# Reading side-chain replacements in a minibinder against a BamE domain protein

The target is an outer membrane protein assembly factor BamE domain-containing protein.

Target sequence: MHPLLRKVSVVATCLLGFALAGCDMQSISELQPGISTEADVRARFGEPARIWPEADGASTFEYNRQPEGHVNYMITIAAGGTMTALTQVLTPENFARVQPGMDQQAVRRLLGQPARKVTYDPSRETDWDWKWLDGPTRAMIFTATFGTDGKLRRAGSREDVPQGG

Starting binder sequence: NPYDHLSKAERERLADEKLNLAEAMIQELWNIQFAIEKNMGKNIKEYKKLWRKFMKLLKKDVPILMQAEMLEA

Modelled complex:
């Protein structure tokens, strides 16, 4: 591929990601905890990728912006139908909650869907990668590594460094 | 194509110049996005101000990319 065509593709991918983030930022500005309803959330964010039941009758709606973005959202709807929380979940605080022995479903509940899932030979370990930002100029990858039993073996972050070229 | 009058070498130089500008604007978009996230759910007035700044810059960056694409065509 011609070097300028590759550069065009990279810039276009970034701008698409920013355009999608801009729409979310507007939607977030228009949602009010304690007032906005499930219908308001669905109208602005669309259908959730998954709905997680909570012990108190609430539901948590998962909205993934991986792999194009550096965020995932969890939006909690109380049993009465009112939005009570909207959280960007890819943060150091949430990464610290990811502990060895957690299954894949528990990790997904904390972080949403990863940008990438890869199973390696011969170990058959599975890496889940999320893209996140550690400051305005530091793009990062958080990786959770699961064994063949589906349990977390280790997790950590690295800088998201462009591959060659 | 509005750039058909330019030589291939001139189109490549101009395309590279526009892509460098677009990348600089991408760096500023990252800075604004980080600031927006720090104000999310806290300072709604500052959040909206930063969001408008973000969208204005994005709207400027897209045509610069499109010009570079046309130069590469």
């Amino acid at each position: 591929m011609h070097p300028l065509l590759r550069k065009v593709s990279v810039v276009a991918t970034c701008l698409l990601g920013f355009a999608l983030a801009g729409c979310d930022m507007q939607s977030i500005s228009e949602l009010q905890p304690g007032i906005s309803t499930e219908a308001d959330v669905r109208a602005r964010f669309g259908e959730p990728a998954r709905i997680w039941p909570e012990a108190d009758g609430a539901s948590t709606f998962e909205y993934n912006r991986q792999p194009e973005g550096h965020v995932n959202y969890m939006i909690t709807i109380a049993a009465g139908g009112t939005m009570t929380a909207l959280t960007q979940v890819l943060t150091p605080e949430n990464f610290a909650r990811v502990q060895p022995g957690m299954d894949q479903q528990a990790v997904r509940r904390l972080l949403g869907q990863p940008a990438r899932k890869v199973t390696y030979d011969p170990s058959r370990e599975t890496d889940w990668d999320w893209k996140w930002l550690d400051g305005p100029t530091r793009a990062m990858i958080f990786t959770a590594t699961f064994g063949t039993d589906g349990k977390l073996r280790r997790a950590g972050s690295r800088e998201d460094v462009p591959q060659g070229g | 194509n509005p750039y058909d009058h330019l030589s291939k070498a001139e189109r490549e130089r101009l395309a590279d110049e526009k892509l460098n500008l677009a990348e600089a604007m991408i760096q500023e978009l990252w800075n604004i996005q980080f600031a927006i996230e720090k104000n999310m759910g806290k300072n709604i007035k500052e959040y909206k101000k930063l969001w408008r700044k973000f969208m204005k810059l994005l709207k400027k960056d897209v045509p610069i990319l499109m010009q570079a694409e046309m130069l590469e065509a």

Every structure and outcome here is a computational prediction, and none has been tested by experiment.

## 1. E12F and L19N

Suppose we introduce E12F and L19N into the starting binder, our first reference. What happens to binding? Predicted binding falls sharply.

In the binder's first helix, Glu12 rests against target Leu4, and Leu19 against target Lys7 and Val8. The mutant cannot be placed reliably on the target. Polar asparagine probably suits that greasy surface poorly, though either replacement could be responsible.

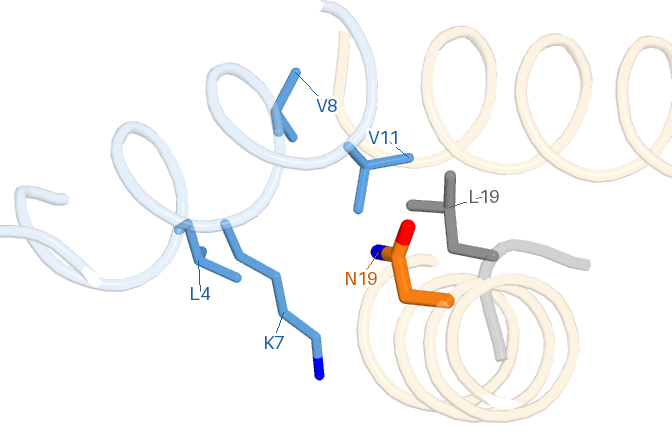
L19N beside target Leu4, Lys7, Val8 and Val11, with the old side chain gray, the new one orange and target residues blue. These views use one predicted model apiece and draw its polar contacts as dashes; some don't hold up in repeat predictions, and the text doesn't count them.

## 2. W51F and E72L

Had the binder carried W51F and E72L, would it hold the target more firmly? Yes, far more firmly in the prediction, and this mutant becomes the reference.

Both sit in the second helix. Phe51 gives up tryptophan's hydrogen bond to the backbone of target Gly22, but keeps target Met25 and Gln26 and adds Ser29. Leu72 reaches target Leu5 as well as Leu4, plausibly a better match for leucines than charged glutamate. The pair wins even though binder Glu23 loses its salt bridge to target Lys7.

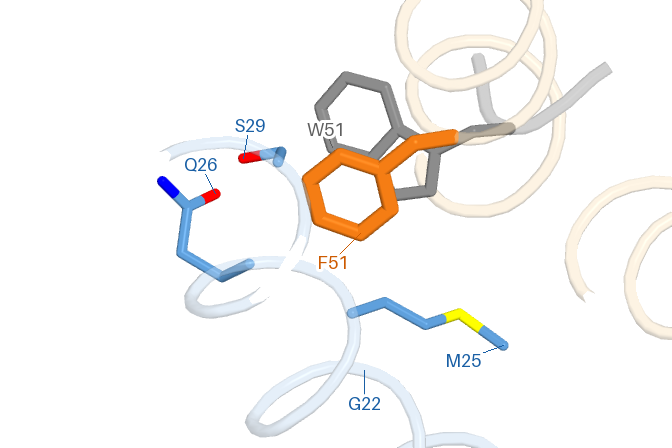
W51F beside target Gly22, Met25, Gln26 and Ser29.

## 3. A22Q and E69Q

Do A22Q and E69Q make this a better or a worse binder? A worse one, by prediction.

Binder Ala22 only grazes target Val11, whereas Gln22 presses against it. In the second helix, Gln69 meets target Val8 as glutamate does. Binder Ile26 loses target Leu15, and binder Gln33 loses target Phe18, so the longer polar side chain at 22 may disturb nearby packing.

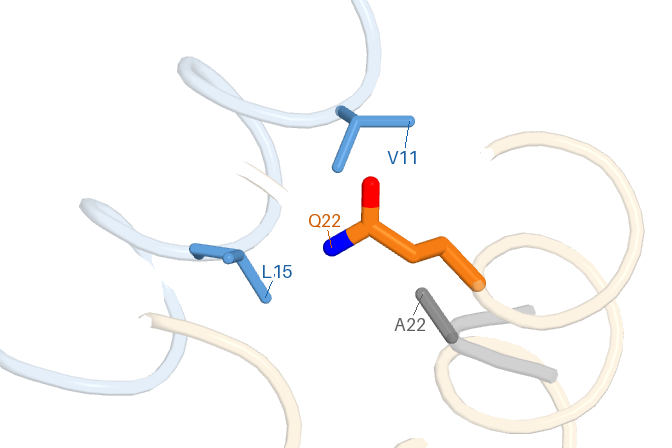
A22Q near target Val11 and Leu15.

## 4. E12H and D61K

Is binding diminished in the mutant with E12H and D61K? Yes, modelled binding is greatly diminished.

Binder His12 touches target His2 and Leu4 but lacks the hydrogen bond that the reference's Glu12 makes to His2. In the second helix, Lys61 lies against target Leu15 as aspartate does, leaving a charge beside a hydrophobic residue. Binder Ile26 and Tyr47 also lose target Leu15 and Met25, respectively.

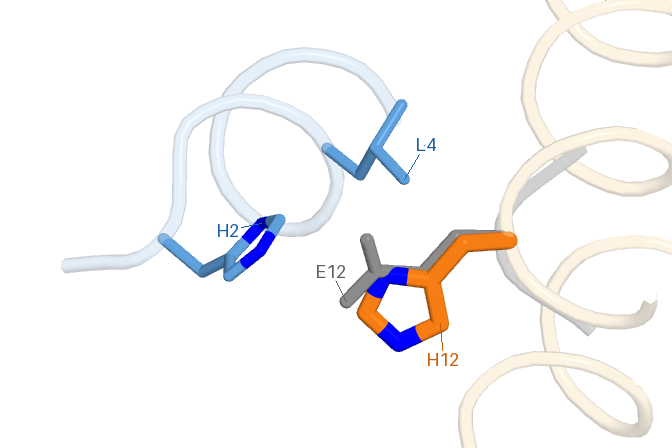
E12H with target His2 and Leu4.

## 5. W30L and D61V

If we introduce W30L and D61V, what happens to binding? It is predicted to drop steeply.

Binder Trp30, in the first helix, spans target Leu133, Gly135 and Pro136, while binder Asp61 meets target Leu15. The mutant has no dependable bound arrangement. Leucine may be too small to stand in for the broad indole ring, but its effect cannot be separated from valine's.

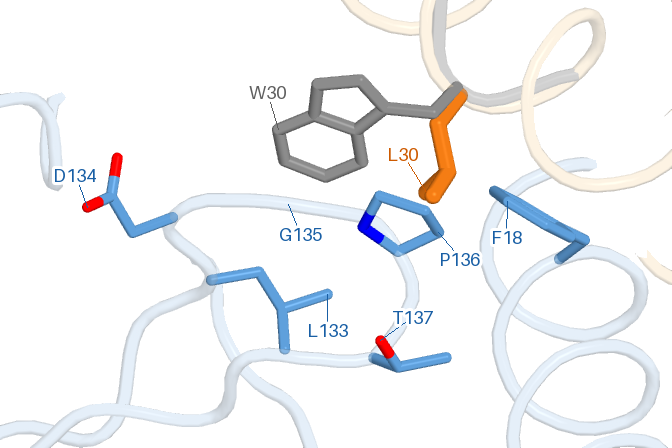
W30L, overlaid on the reference's pose, near target Phe18, Leu133, Gly135 and Pro136.

## 6. E12F and D61Y

Would E12F and D61Y give the binder a firmer hold? No, the computed hold is less firm.

Binder Phe12 keeps target Leu4 but loses the hydrogen bond to target His2. Binder Tyr61 keeps target Leu15 and extends to target Val11, hydrogen bonding to its backbone. Other contacts come and go, with binder Ile26 losing target Leu15 and binder Leu58 losing target Ala19. A new hydrogen bond does not guarantee a better interface.

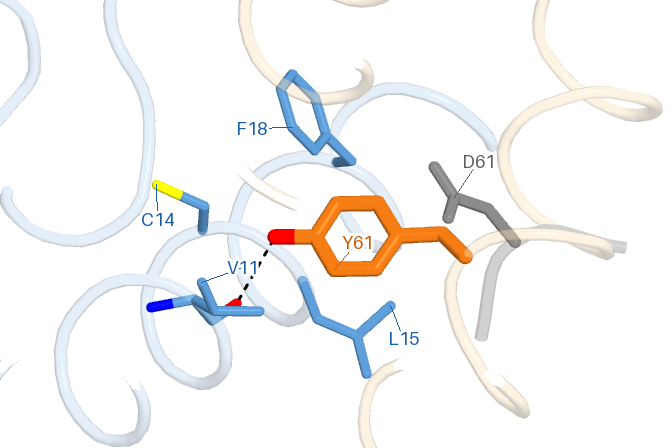
D61Y among target Val11, Cys14, Leu15 and Phe18.

## 7. F54P and L65M

Would you expect a better or a worse binder from F54P and L65M? The prediction is a much worse one.

Along the second helix, Phe54 covers target Phe18 and Met25, and Leu65 nestles among target Val8, Val11, Ala12 and Leu15. The mutant's placement is too uncertain to read contacts from. Proline removes an aromatic ring and tends to break helices, making it the likelier cause, although methionine may contribute.

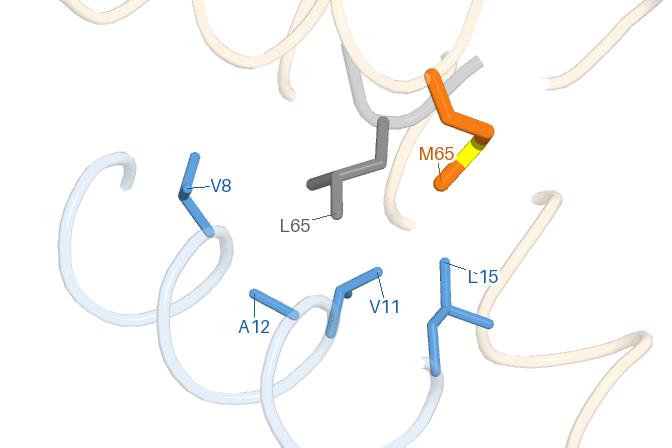
L65M, overlaid on the reference's pose, with target Val8, Val11, Ala12 and Leu15.

## 8. M40F and G41N

Is binding diminished by M40F and G41N? Yes, predicted binding is weaker.

Both lie in the loop between the binder's helices. Phe40 retains methionine's contacts with target Ile28, Leu86 and Thr87, but trades Tyr73 for Gln88. Asn41 hydrogen bonds to the backbone of target Leu86, which glycine only brushes. The loop may fit best with the flexibility of methionine and glycine.

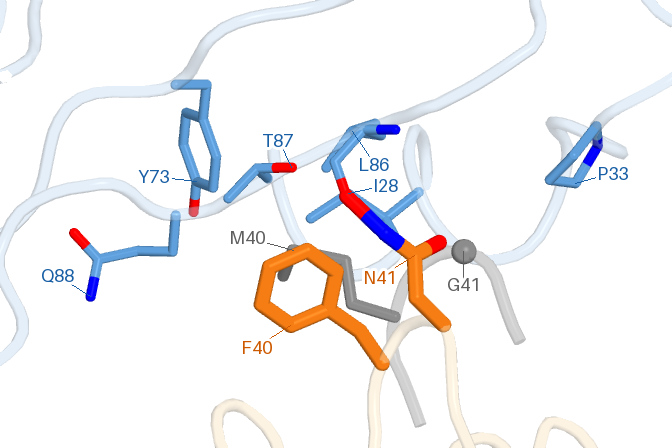
M40F and G41N near target Ile28, Tyr73, Leu86, Thr87 and Gln88.

## 9. E12L and F54S

What happens to binding when we introduce E12L and F54S? Modelled binding decreases greatly.

Binder Leu12 stays on target Leu4 without the hydrogen bond to target His2. Small, polar Ser54 no longer reaches target Phe18 or Met25. Binder Ile26 and Gln33 also lose Phe18, which suggests that the ring at 54 supports a larger hydrophobic cluster.

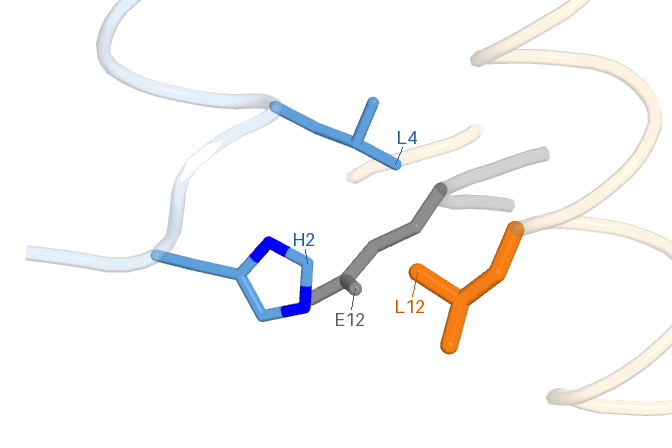
E12L beside target His2 and Leu4.

## 10. N20D and I36M

Had the reference carried N20D and I36M, would it grip more firmly? Yes, the predicted grip is firmer, and both replacements are carried forward.

In the first helix, Asp20 turns a hydrogen bond with target Lys7 into a salt bridge. Binder Met36 meets target Met25 as isoleucine does, though its unbranched chain may settle there more easily. Binder Tyr47 loses its hydrogen bond to that methionine's backbone. This mutant alone cannot tell us which replacement helps.

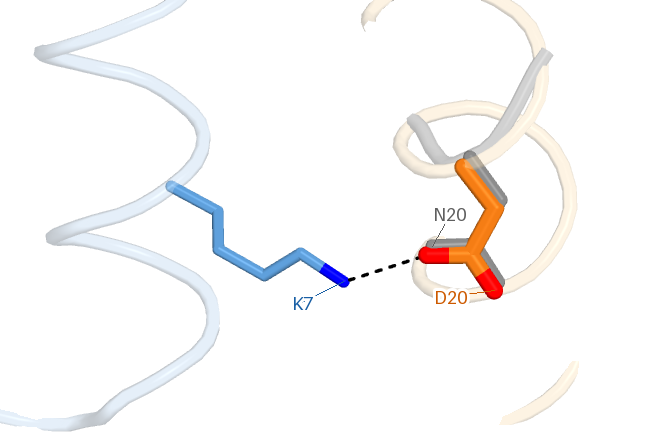
N20D with target Lys7.

## 11. Y47L and D61W

Is the binder better or worse with Y47L and D61W? Far worse, according to the prediction.

In the second helix, Leu47 keeps target Ile28 and Ser29 but loses tyrosine's contact with target Met25. Trp61 spreads beyond target Leu15 onto Val11, Cys14 and Phe18. Meanwhile binder Ile26, Lys48 and Leu65 lose target Leu15, Ser29 and Val8, respectively, so the bulky ring may gain ground at other residues' expense.

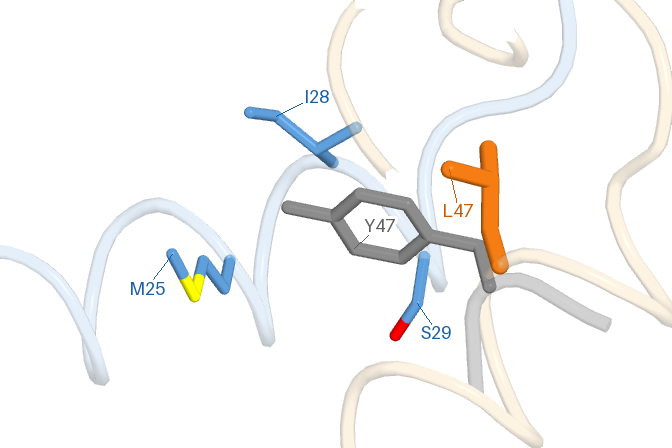
Y47L near target Met25, Ile28 and Ser29.

## 12. F34N and V62I

Is binding diminished in the mutant with F34N and V62I? No, predicted binding is enhanced, and this becomes the reference.

Neither phenylalanine nor asparagine at binder position 34, in the first helix, has a lasting target contact here. In the second helix, Ile62 only skims target Leu15, like valine. The contacts do not explain the gain.

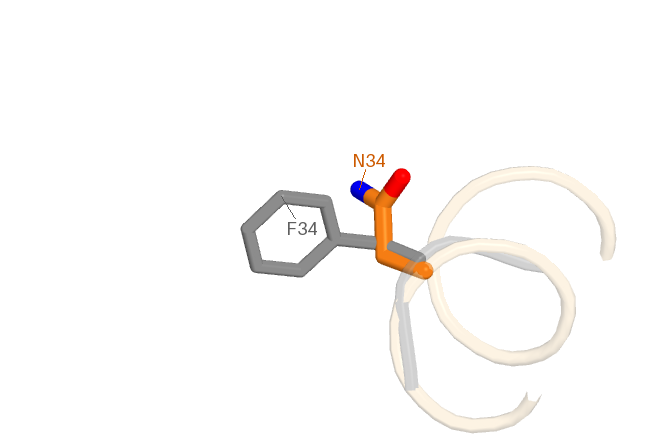
F34N, with no target residue close enough to draw.

## 13. K48P and F54W

Suppose we make K48P and F54W. How does binding respond? It is expected to decrease.

Binder Pro48 retains lysine's contact with target Ser29, and binder Trp54 adds target Gly22 to Phe18 and Met25. Binder Ile44 shifts from target Ser29 to Gln32 and Pro33. Proline may distort the second helix, or the larger ring may displace it.

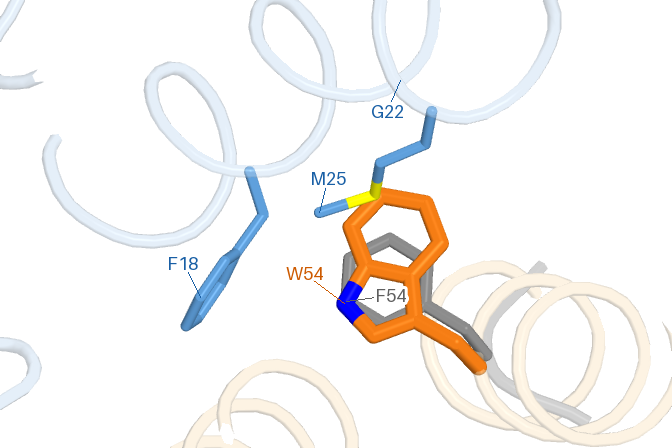
F54W among target Phe18, Gly22 and Met25.

## 14. D20N

Would the binder hold on more firmly with D20N? No, about as firmly as before in the prediction, so the reference keeps Asp20.

The salt bridge to target Lys7 reverts to a hydrogen bond, and either seems adequate. This suggests that I36M supplies the gain in mutant 10, although the binder has changed elsewhere since then.

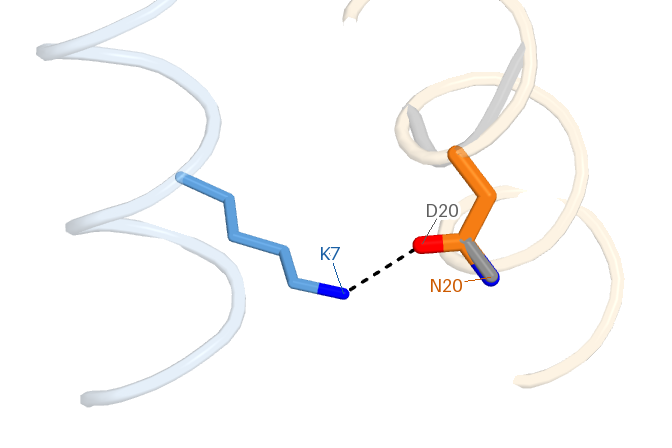
D20N beside target Lys7.

## 15. D61A

Does D61A turn this into a better or a worse binder? A better one, by prediction, and Ala61 joins the reference.

Alanine still touches target Leu15, and binder Leu19 gains target Val11. A small, helix-favoring side chain probably helps by removing charge from a hydrophobic surface without adding bulk. Lysine, valine, tyrosine and tryptophan here all appear in poorer mutants, though always alongside another replacement.

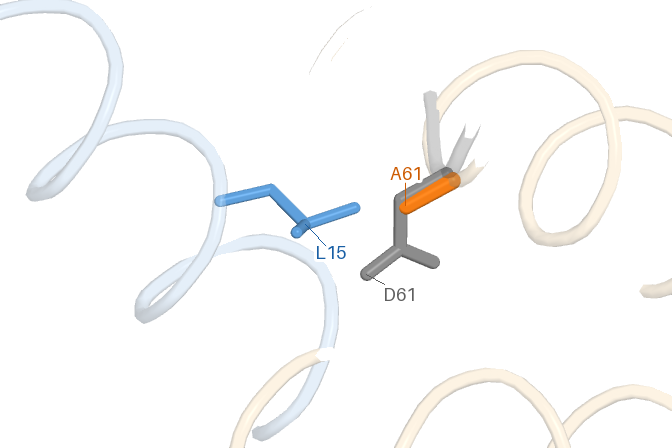
D61A with target Leu15.

## 16. K42R

Is binding diminished in the K42R mutant? No, computed binding is about the same, and the reference keeps Lys42.

Lysine and arginine in this binder loop both make only glancing contact with target Pro33. Exchanging long, positive side chains at the edge of the interface appears to matter little.

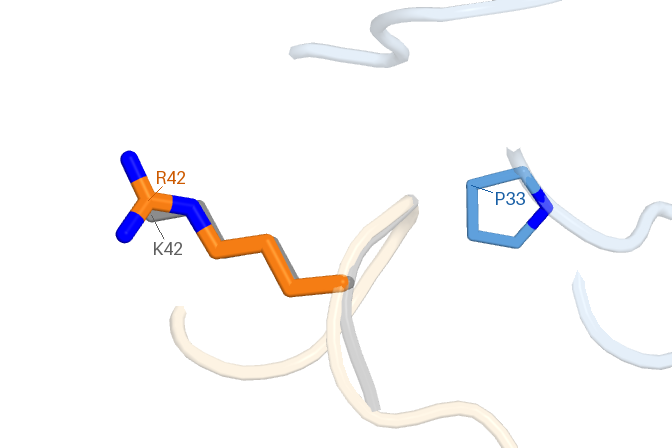
K42R near target Pro33.

## 17. E23D and F54A

If we bring in E23D and F54A, what happens to binding? Predicted binding falls a long way.

In the first helix, Glu23 only brushes target Lys7 and Val11, and the shorter Asp23 makes no consistent contact. Binder Ala54 gives up target Phe18 and Met25, while binder Ile26 and Trp30 also lose Phe18. As with serine, the missing ring is the likelier explanation.

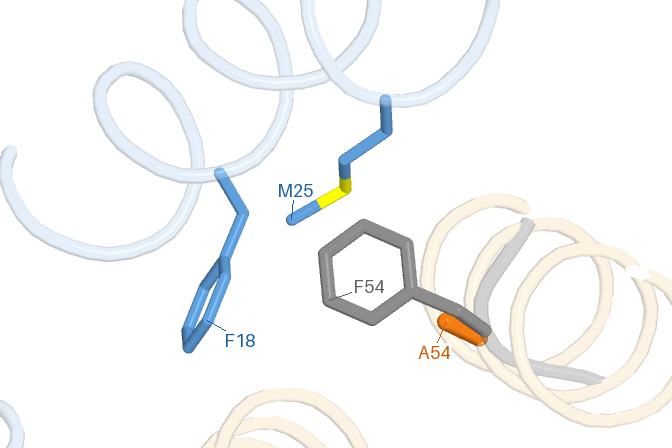
F54A beside target Phe18 and Met25.

## 18. M36K

Had the reference carried M36K, would its hold be firmer? No, the modelled hold is less firm.

Binder Lys36 still reaches target Met25, but binder Gln33 loses that residue, and binder Leu19 and Ile26 lose target Val11 and Phe18, respectively. Lysine is flexible like methionine, so its charge is the probable mismatch with this nonpolar patch.

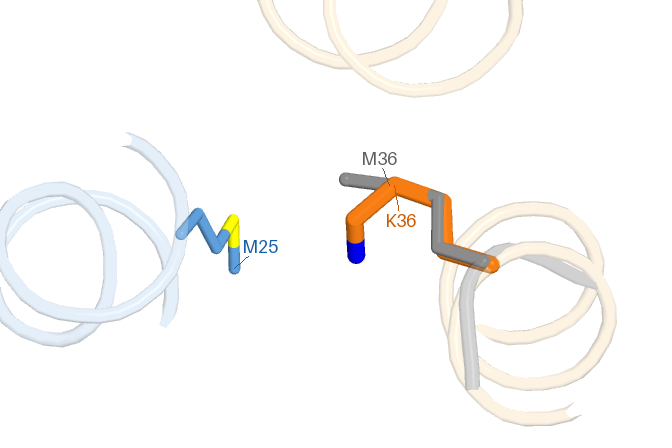
M36K with target Met25.

## The resulting binder and what the target favors

The best design is mutant 15, which carries N20D, F34N, I36M, W51F, D61A, V62I and E72L. It is predicted to bind far better than the start, with a confidently modelled interface.

Final binder sequence: NPYDHLSKAERERLADEKLDLAEAMIQELWNIQNAMEKNMGKNIKEYKKLFRKFMKLLKKAIPILMQAEMLLA

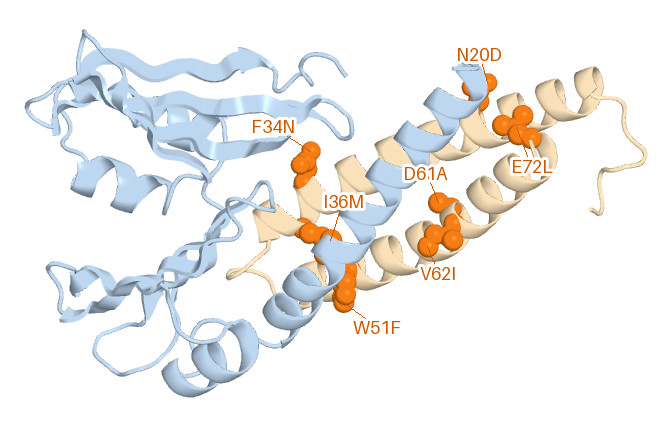
The whole final complex, with the target pale blue, the binder pale orange and side chains that differ from the start as orange spheres.

The predictions favor a long hydrophobic face against the target's helical stretch from Leu4 to Ser29. At its center, binder Ile26, Trp30, Phe54 and Leu58 surround target Phe18, while binder Met36, Tyr47, Phe51 and Phe54 gather around target Met25. Binder Leu19, Leu65 and Leu72 extend the face toward the target's N terminus, and flexible Met40 reaches the target's strands.

Single replacements give the clearest advice: alanine is favored over aspartate at binder position 61, and methionine over lysine at 36, while either aspartate or asparagine at 20 can partner target Lys7. Paired replacements more tentatively favor keeping binder Glu12, small Ala22, Gly41 and the aromatic rings at 30, 47 and 54. The predictions disfavor helical prolines, a small side chain at 54, polar groups on the hydrophobic face, and extra bulk that costs other residues their contacts.